Mutations in a nanobody designed against a putative pyridoxamine 5'-phosphate oxidase domain

The target was a pyridoxamine 5'-phosphate oxidase putative domain-containing protein from unclassified Candidatus Accumulibacter.

Target sequence: MDHASELVLDAAQIDFVCGGVSISAASCRADGLPSLMRAVGCRVAADRRTLNVLLAATPGAGVLDDVRQSGAVAVVFSQPSTHRTLQIKGRDARVVPPEAGDAELAARYRDAFVDELRPLGYPEHVIRTVLGWPADDLVVLQFTAHALFVQTPGPRAGEALAEGGVGGGAGSAGSGGAR

Starting nanobody, numbered sequentially along the chain: QVQLVESGGGLVQAGGSLRLSCAASGNISGELLMGWYRQTPGSQRELVATIYRGGTNFAGNTNYVDSVKGRFTISGDNAKNTVYLQMSSLKPEDTAVYYCNLLRLLPLGPGAINYWGQGTQVTVSS

Backbone model:
Amino acid sequence: MDHASELVLDAAQIDFVCGGVSISAASCRADGLPSLMRAVGCRVAADRRTLNVLLAATPGAGVLDDVRQSGAVAVVFSQPSTHRTLQIKGRDARVVPPEAGDAELAARYRDAFVDELRPLGYPEHVIRTVLGWPADDLVVLQFTAHALFVQTPGPRAGEALAEGGVGGGAGSAGSGGAR
Amino acid sequence: QVQLVESGGGLVQAGGSLRLSCAASGNISGELLMGWYRQTPGSQRELVATIYRGGTNFAGNTNYVDSVKGRFTISGDNAKNTVYLQMSSLKPEDTAVYYCNLLRLLPLGPGAINYWGQGTQVTVSS
Repeated sequence: MDHASELVLDAAQIDFVCGGVSISAASCRADGLPSLMRAVGCRVAADRRTLNVLLAATPGAGVLDDVRQSGAVAVVFSQPSTHRTLQIKGRDARVVPPEAGDAELAARYRDAFVDELRPLGYPEHVIRTVLGWPADDLVVLQFTAHALFVQTPGPRAGEALAEGGVGGGAGSAGSGGAR
Repeated sequence: QVQLVESGGGLVQAGGSLRLSCAASGNISGELLMGWYRQTPGSQRELVATIYRGGTNFAGNTNYVDSVKGRFTISGDNAKNTVYLQMSSLKPEDTAVYYCNLLRLLPLGPGAINYWGQGTQVTVSS
């Protein structure tokens, strides 16, 4: 049976995941509790299906260990200003070293996230605290997009558009904000 | 709602040390930024130190104002939902009311919500 070729991201999806959006990466061991860590950037390869998600290795050690054991990853990209949310899952995830330019990519990502959050009242030091690890602590979670879920709130909110993710993190449709 | 209770302030001689505590209670699930600000009469609140909690633990991401780097250390105990500010080598300039702050990082929408404690006085005598 001939199935469609591998899942690929369109240009708008690539712009979204590579932009100043919130990025959370989750993994789990086969019989363990899920692990979760905020990422500090994303780049998509020319094939439009290989994702490279940048993490700080020291605070992300739990996610990295789980990825090494299981290859499983779920990454949620969410724009704070609009609640637009995209979840991308992989089952071939590997931990690889950063490439030249990844420190600059993380820095550009931080600037873009500051710009996204400034109209929402977030001061710059908040973002620097959340995303401010040394560049020499960067690693990359590299994986092929296996499944893509749109979790953006709207008329389709609450539909089973999103599979229950590893870790159950950001991107739960319709969950309340701060109380 | 969220409540923050500071403790550990007081009077100390220059060069001395104090440890401030801030216990958080209420609806505090999810990603948080917690920290300390300080204020002297007639001035705006000044950032002192912040620490990030990534859902399950305090991950060690911290930020400090330059004037306290090397002297103050912020840390967290996720099981107690408590952050600490260890202040060492205190100077008269550190005299202020210290306020705990908790910022809920909004996973789903605009508008951060800040919560503030009542403040605790730190007085450093020469």

All structures were modeled, so every effect on binding described here is a prediction rather than a measurement.

The first step, Tyr52Lys in the binder's CDR2, was predicted to bind worse than the starting design. It replaced an aromatic ring with a flexible, charged chain, but neither design settled into a reliable pose, so contacts could not explain the difference.

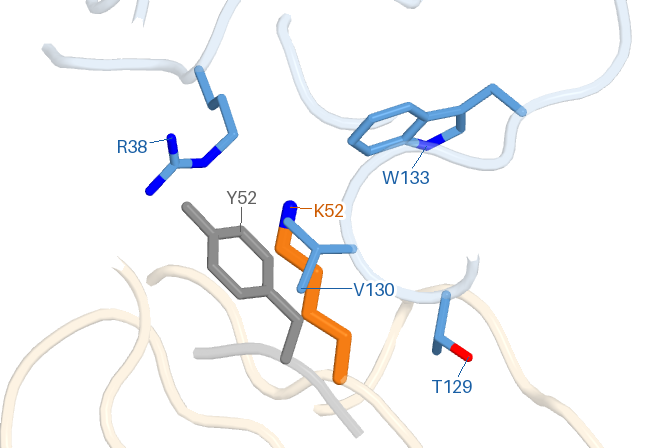
Tyr52Lys, with the old side chain in gray, the new one in orange, and target Arg38, Thr129, Val130 and Trp133 in blue. Dashes in these pictures mark polar contacts in a single prediction; only those that persist from model to model count as bonds in the text.

Leu108Gln and Ala112Ile, made together in CDR3, were computed to be unfavorable. One position became polar and the other bulkier, while the binder's placement remained uncertain.

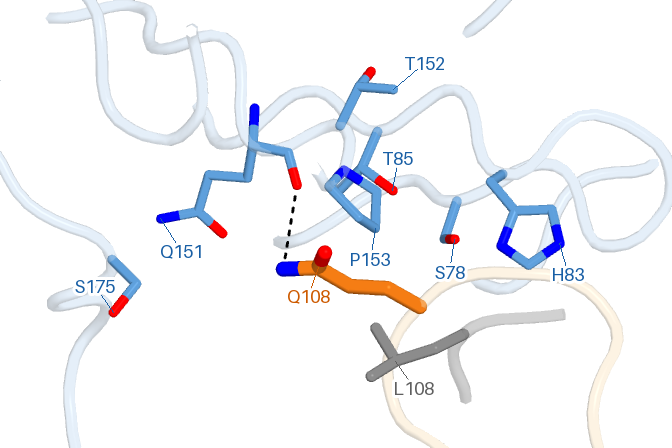
Leu108Gln with target Ser78, His83 and Thr85.

Pairing Leu108Gln with another CDR3 mutation, Arg104Leu, was also expected to hurt. Again there was no dependable pose to interpret, and the starting sequence remained the best design so far.

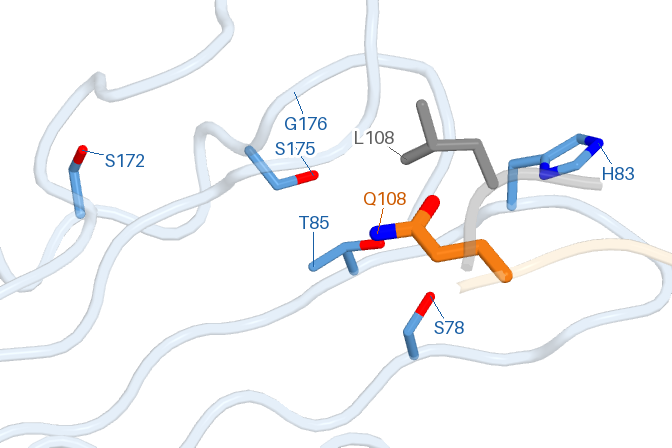
Leu108Gln with target His83, Thr85 and Ser172.

The next step, Leu106Glu with Ile113Gly in CDR3, was predicted to bind better and was carried forward. The binder now had a defined pose, although neither new residue touched the target consistently. Removing these hydrophobic side chains may have changed the loop's preferred shape, but their separate effects were unknown.

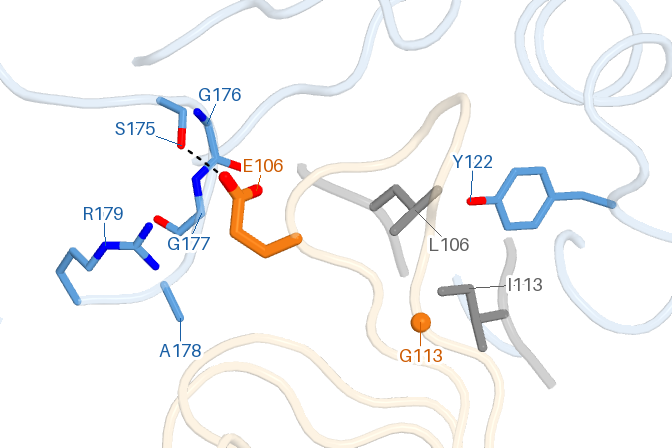
Leu106Glu and Ile113Gly with target Tyr122 and Ser175 to Arg179.

On this background, Tyr52Lys was predicted to bind far worse than the best design so far. The tyrosine had packed against Val130 in a target helix, and with lysine no clear pose remained. A charged chain was probably a poor replacement for a ring lying on a nonpolar surface.

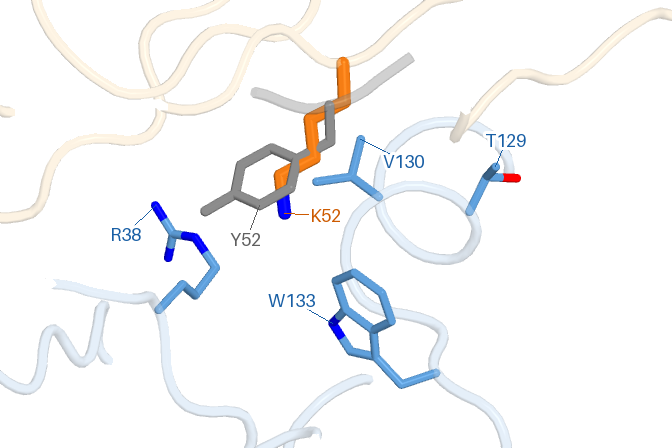
Tyr52Lys with target Thr129, Val130 and Trp133.

Gly55Ser in CDR2, combined with Leu108Pro, was computed to be unfavorable. Gly55 had made no lasting contact, whereas Leu108 had nestled against target Pro80, Phe113, Leu117 and Tyr122. The pose became uncertain, plausibly because proline could not fill this hydrophobic patch and constrained the loop.

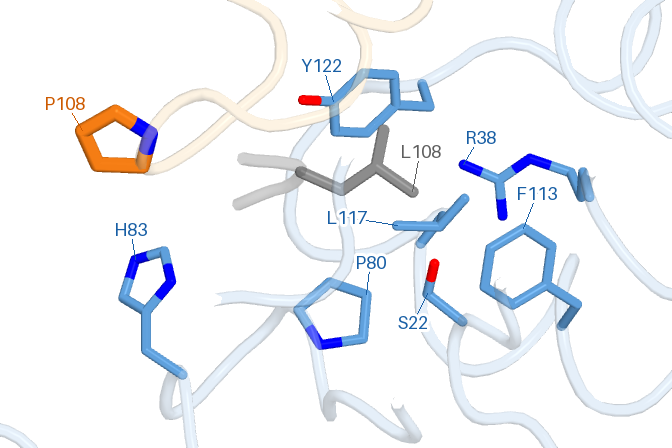
Leu108Pro, overlaid on the earlier pose, with target Pro80, Phe113, Leu117 and Tyr122.

Gly55Arg alone was expected to help, and it became part of the best design so far. Where glycine had offered no side chain, arginine reached Leu36 on a target strand, presumably using the nonpolar part of its length. The binder's framework residue Tyr37 also gained packing against target His125.

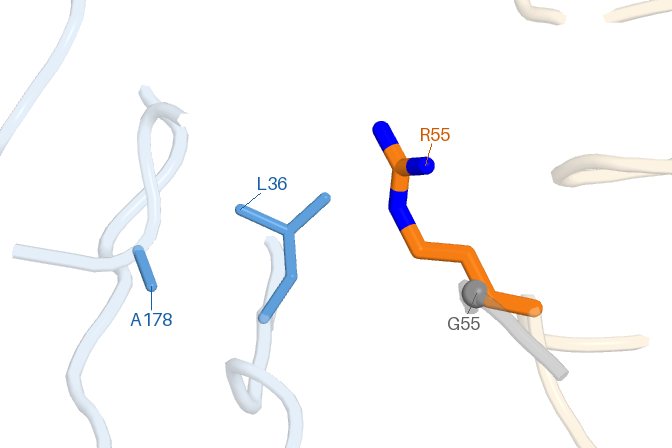
Gly55Arg with target Leu36 and Ala178.

The reversal Arg55Gly, made with Glu106Pro, was predicted to bind far worse. Pro106 formed a backbone hydrogen bond to target Arg38 and leaned on Tyr122, but the pose shifted. Position 55 lost target Leu36, and the binder's Leu108 left target Pro80, Phe113 and Leu117. The new contacts apparently did not make up for the lost packing.

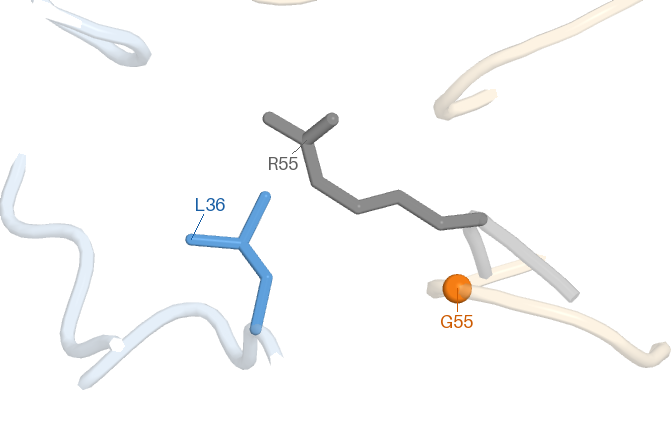
Arg55Gly with target Leu36.

By itself, Glu106Arg was computed to be strongly unfavorable. Glutamate had made no stable contact, while arginine lay against target Val130 in a different binding pose. The charge reversal may have destabilized the earlier arrangement, suggesting that a residue can matter without touching the target.

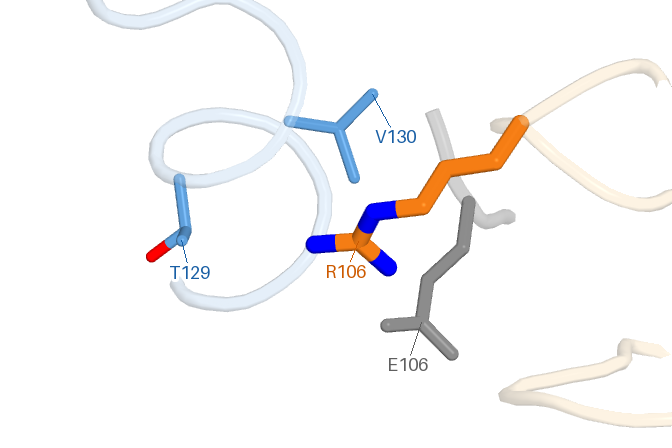
Glu106Arg, with the old binder overlaid on the new pose, beside target Thr129 and Val130.

Glu31Leu in CDR1 and Pro110Val in CDR3 were together expected to hurt greatly. Glu31 had formed a salt bridge with target Arg38, and Pro110 had rested on target Leu120. The variant had no reliable pose, which could reflect the missing charge, a less rigid loop, or both.

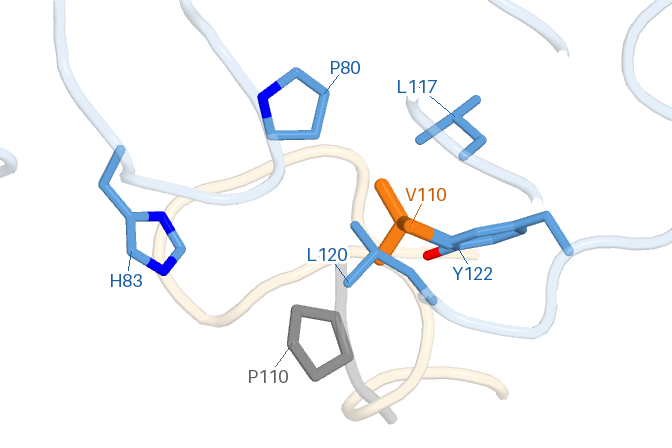
Pro110Val with target Leu117, Leu120 and Tyr122.

A design carrying Pro107Leu and Leu108Val was predicted to bind much worse. Pro107 had only grazed target Tyr122, while Leu108 had occupied the hydrophobic patch, and the pose was now undefined. Valine may have been too short for the patch, although losing the proline could also have reshaped CDR3.

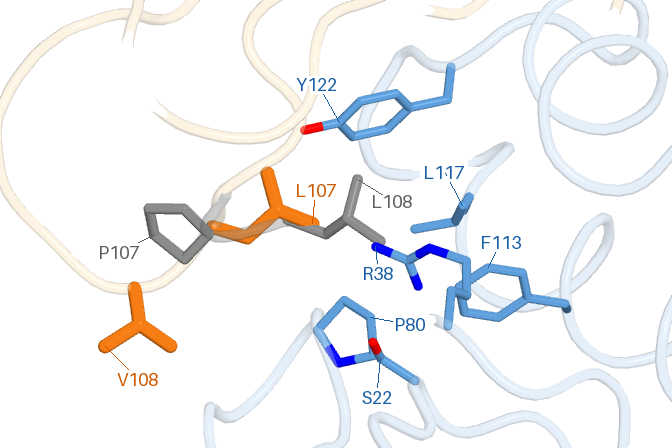
Pro107Leu and Leu108Val, overlaid on the earlier pose, with target Pro80, Phe113, Leu117 and Tyr122.

The step combining Leu105Val and Leu108Gly in CDR3 was computed to be very unfavorable. Leu105 had lightly touched target Arg38, Val126 and Val130, and valine packed against Val130. Gly108, however, kept only a faint contact with target Tyr122, so the emptied hydrophobic patch was the likelier cause.

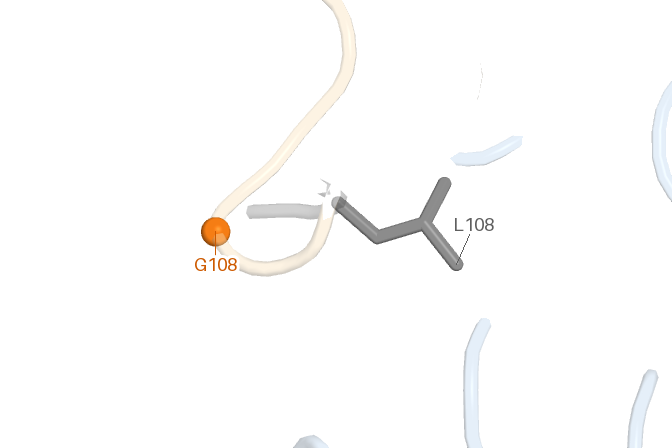
Leu108Gly, with the old binder overlaid on the new pose and no target residue near enough to draw.

Arg55Gln was predicted to bind about as well as the best design so far, and arginine was retained. Glutamine still reached target Leu36, and the binder's Tyr52 gained packing against target Thr129. Position 55 therefore seemed to need reach more than positive charge.

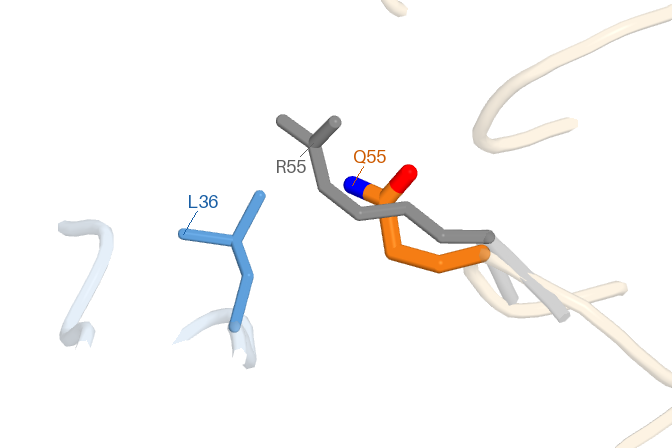
Arg55Gln with target Leu36.

Tyr52Phe together with Pro110Thr was expected to hurt. Phenylalanine preserved the ring's contact with target Val130, whereas threonine gave up proline's packing on target Leu120 and merely brushed Tyr122. This pointed to position 110, although a role for the binder's lost tyrosine hydroxyl could not be excluded.

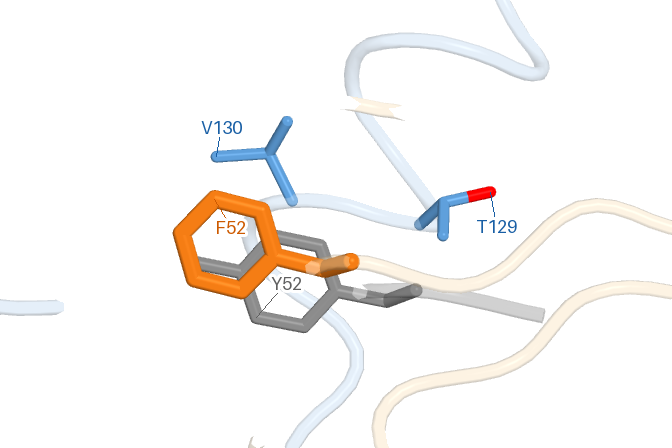
Tyr52Phe with target Thr129 and Val130.

With Leu33Val in CDR1 and Thr50Asn in CDR2, the binder was predicted to bind far better, and both mutations were kept. Leu33 had packed against target Val126 and Thr129, while the smaller valine met only Val126. Asn50 maintained threonine's hydrogen bond to Thr129 and also packed against it, and the binder's Leu105 gained contact with target Tyr122. Valine may have made room for asparagine to fit closely against the helix, but neither mutation was tested alone.

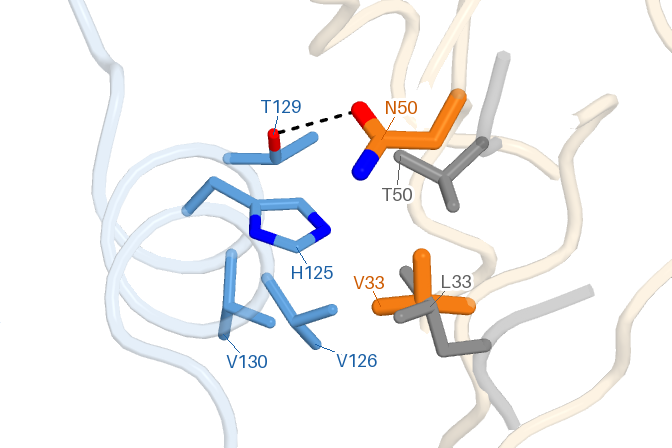
Leu33Val and Thr50Asn with target His125, Val126, Thr129 and Val130.

Glu31Arg, accompanied by Gly109Ser in CDR3, was computed to be highly unfavorable. Glu31 had paired with target Arg38, and the Gly109 backbone had hydrogen-bonded to target Tyr122. No dependable pose survived, as might follow from replacing a salt bridge with repulsion between arginines, though serine may have contributed.

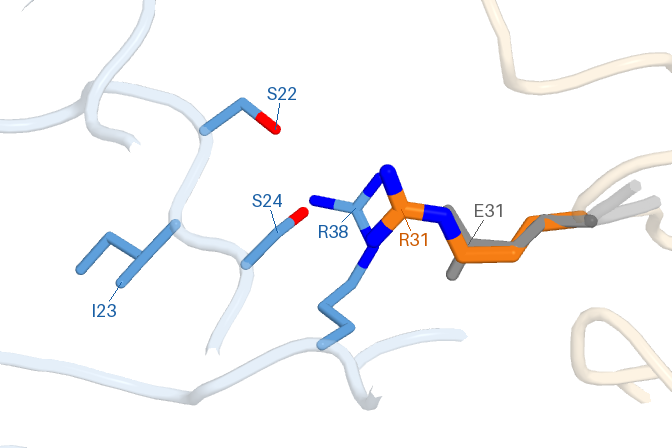
Glu31Arg, overlaid on the earlier pose, with target Ser22, Ser24 and Arg38.

Introducing Gly109Met and Pro110Trp was expected to hurt. Methionine lost the backbone hydrogen bond and scarcely touched target Tyr122, while tryptophan packed on Tyr122 instead of Leu120. The binder's Leu108 also lost target Leu117, suggesting that the bulkier pair displaced the loop tip.

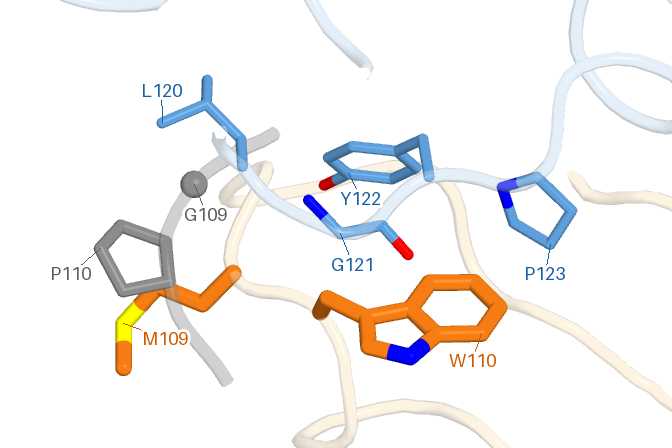
Gly109Met and Pro110Trp, with the old binder overlaid on the new pose, beside target Leu120 and Tyr122.

Ile51Thr in CDR2 with Gly109Val was computed to be roughly neutral and was not adopted. Position 51 remained in marginal contact with target Thr129, and Val109 kept the backbone hydrogen bond to target Tyr122. Glycine thus appeared dispensable, provided that the backbone stayed in place.

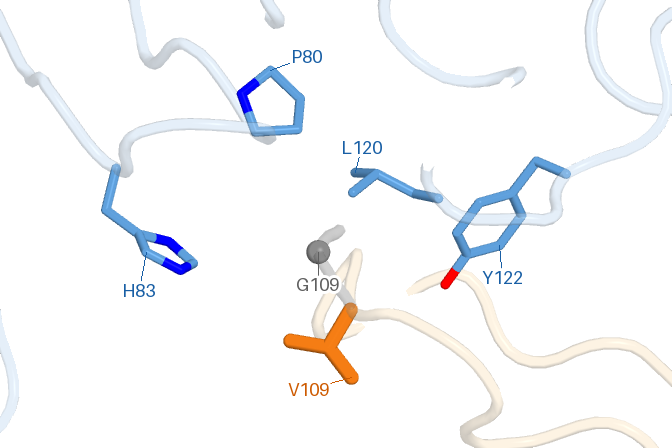
Gly109Val with target Pro80, His83, Leu120 and Tyr122.

The best design overall carried Leu33Val, Thr50Asn, Gly55Arg, Leu106Glu and Ile113Gly. It had a confidently modeled interface and was predicted to bind far better than the starting nanobody.

Final sequence: QVQLVESGGGLVQAGGSLRLSCAASGNISGELVMGWYRQTPGSQRELVANIYRGRTNFAGNTNYVDSVKGRFTISGDNAKNTVYLQMSSLKPEDTAVYYCNLLRLEPLGPGAGNYWGQGTQVTVSS

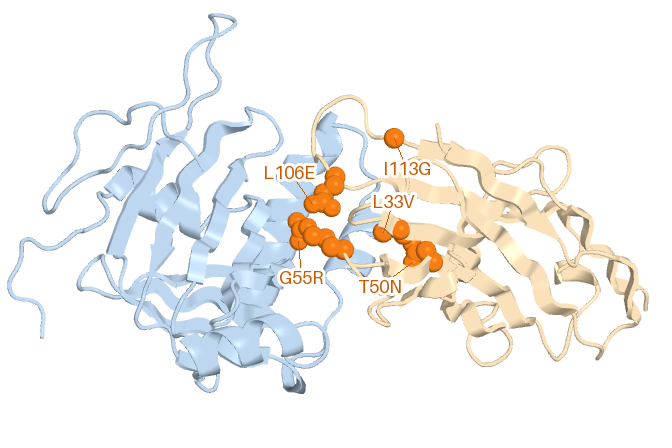
The final complex, with the target in pale blue, the binder in pale orange and the mutated side chains as orange spheres.

The predictions favored a CDR3 that covered the target's hydrophobic surface. Binder Leu108 filled the patch formed by Pro80, Phe113, Leu117 and Tyr122, and Pro110 rested on Leu120. Target Tyr122 was further held by binder Leu103, Leu105, Ala112 and the backbone of residue 109. Along the target helix bearing His125, Val126, Thr129 and Val130, the favored binder residues were an aromatic at 52 and the pairing of valine at 33 with hydrogen-bonding asparagine at 50. The binder's framework Tyr37, Leu47 and Asn61 also contacted this helix, but were never varied.

Elsewhere, the predictions favored an acidic residue at binder position 31 opposite target Arg38, a long side chain at 55 to reach target Leu36, and the combination of Glu106 and Gly113 in CDR3. They argued against lysine at 52 and arginine at 106. On the weaker evidence of paired mutations, they also discouraged removing the negative charge at 31, shortening Leu108, replacing Pro110, or crowding the loop tip enough to break its hydrogen bond to target Tyr122.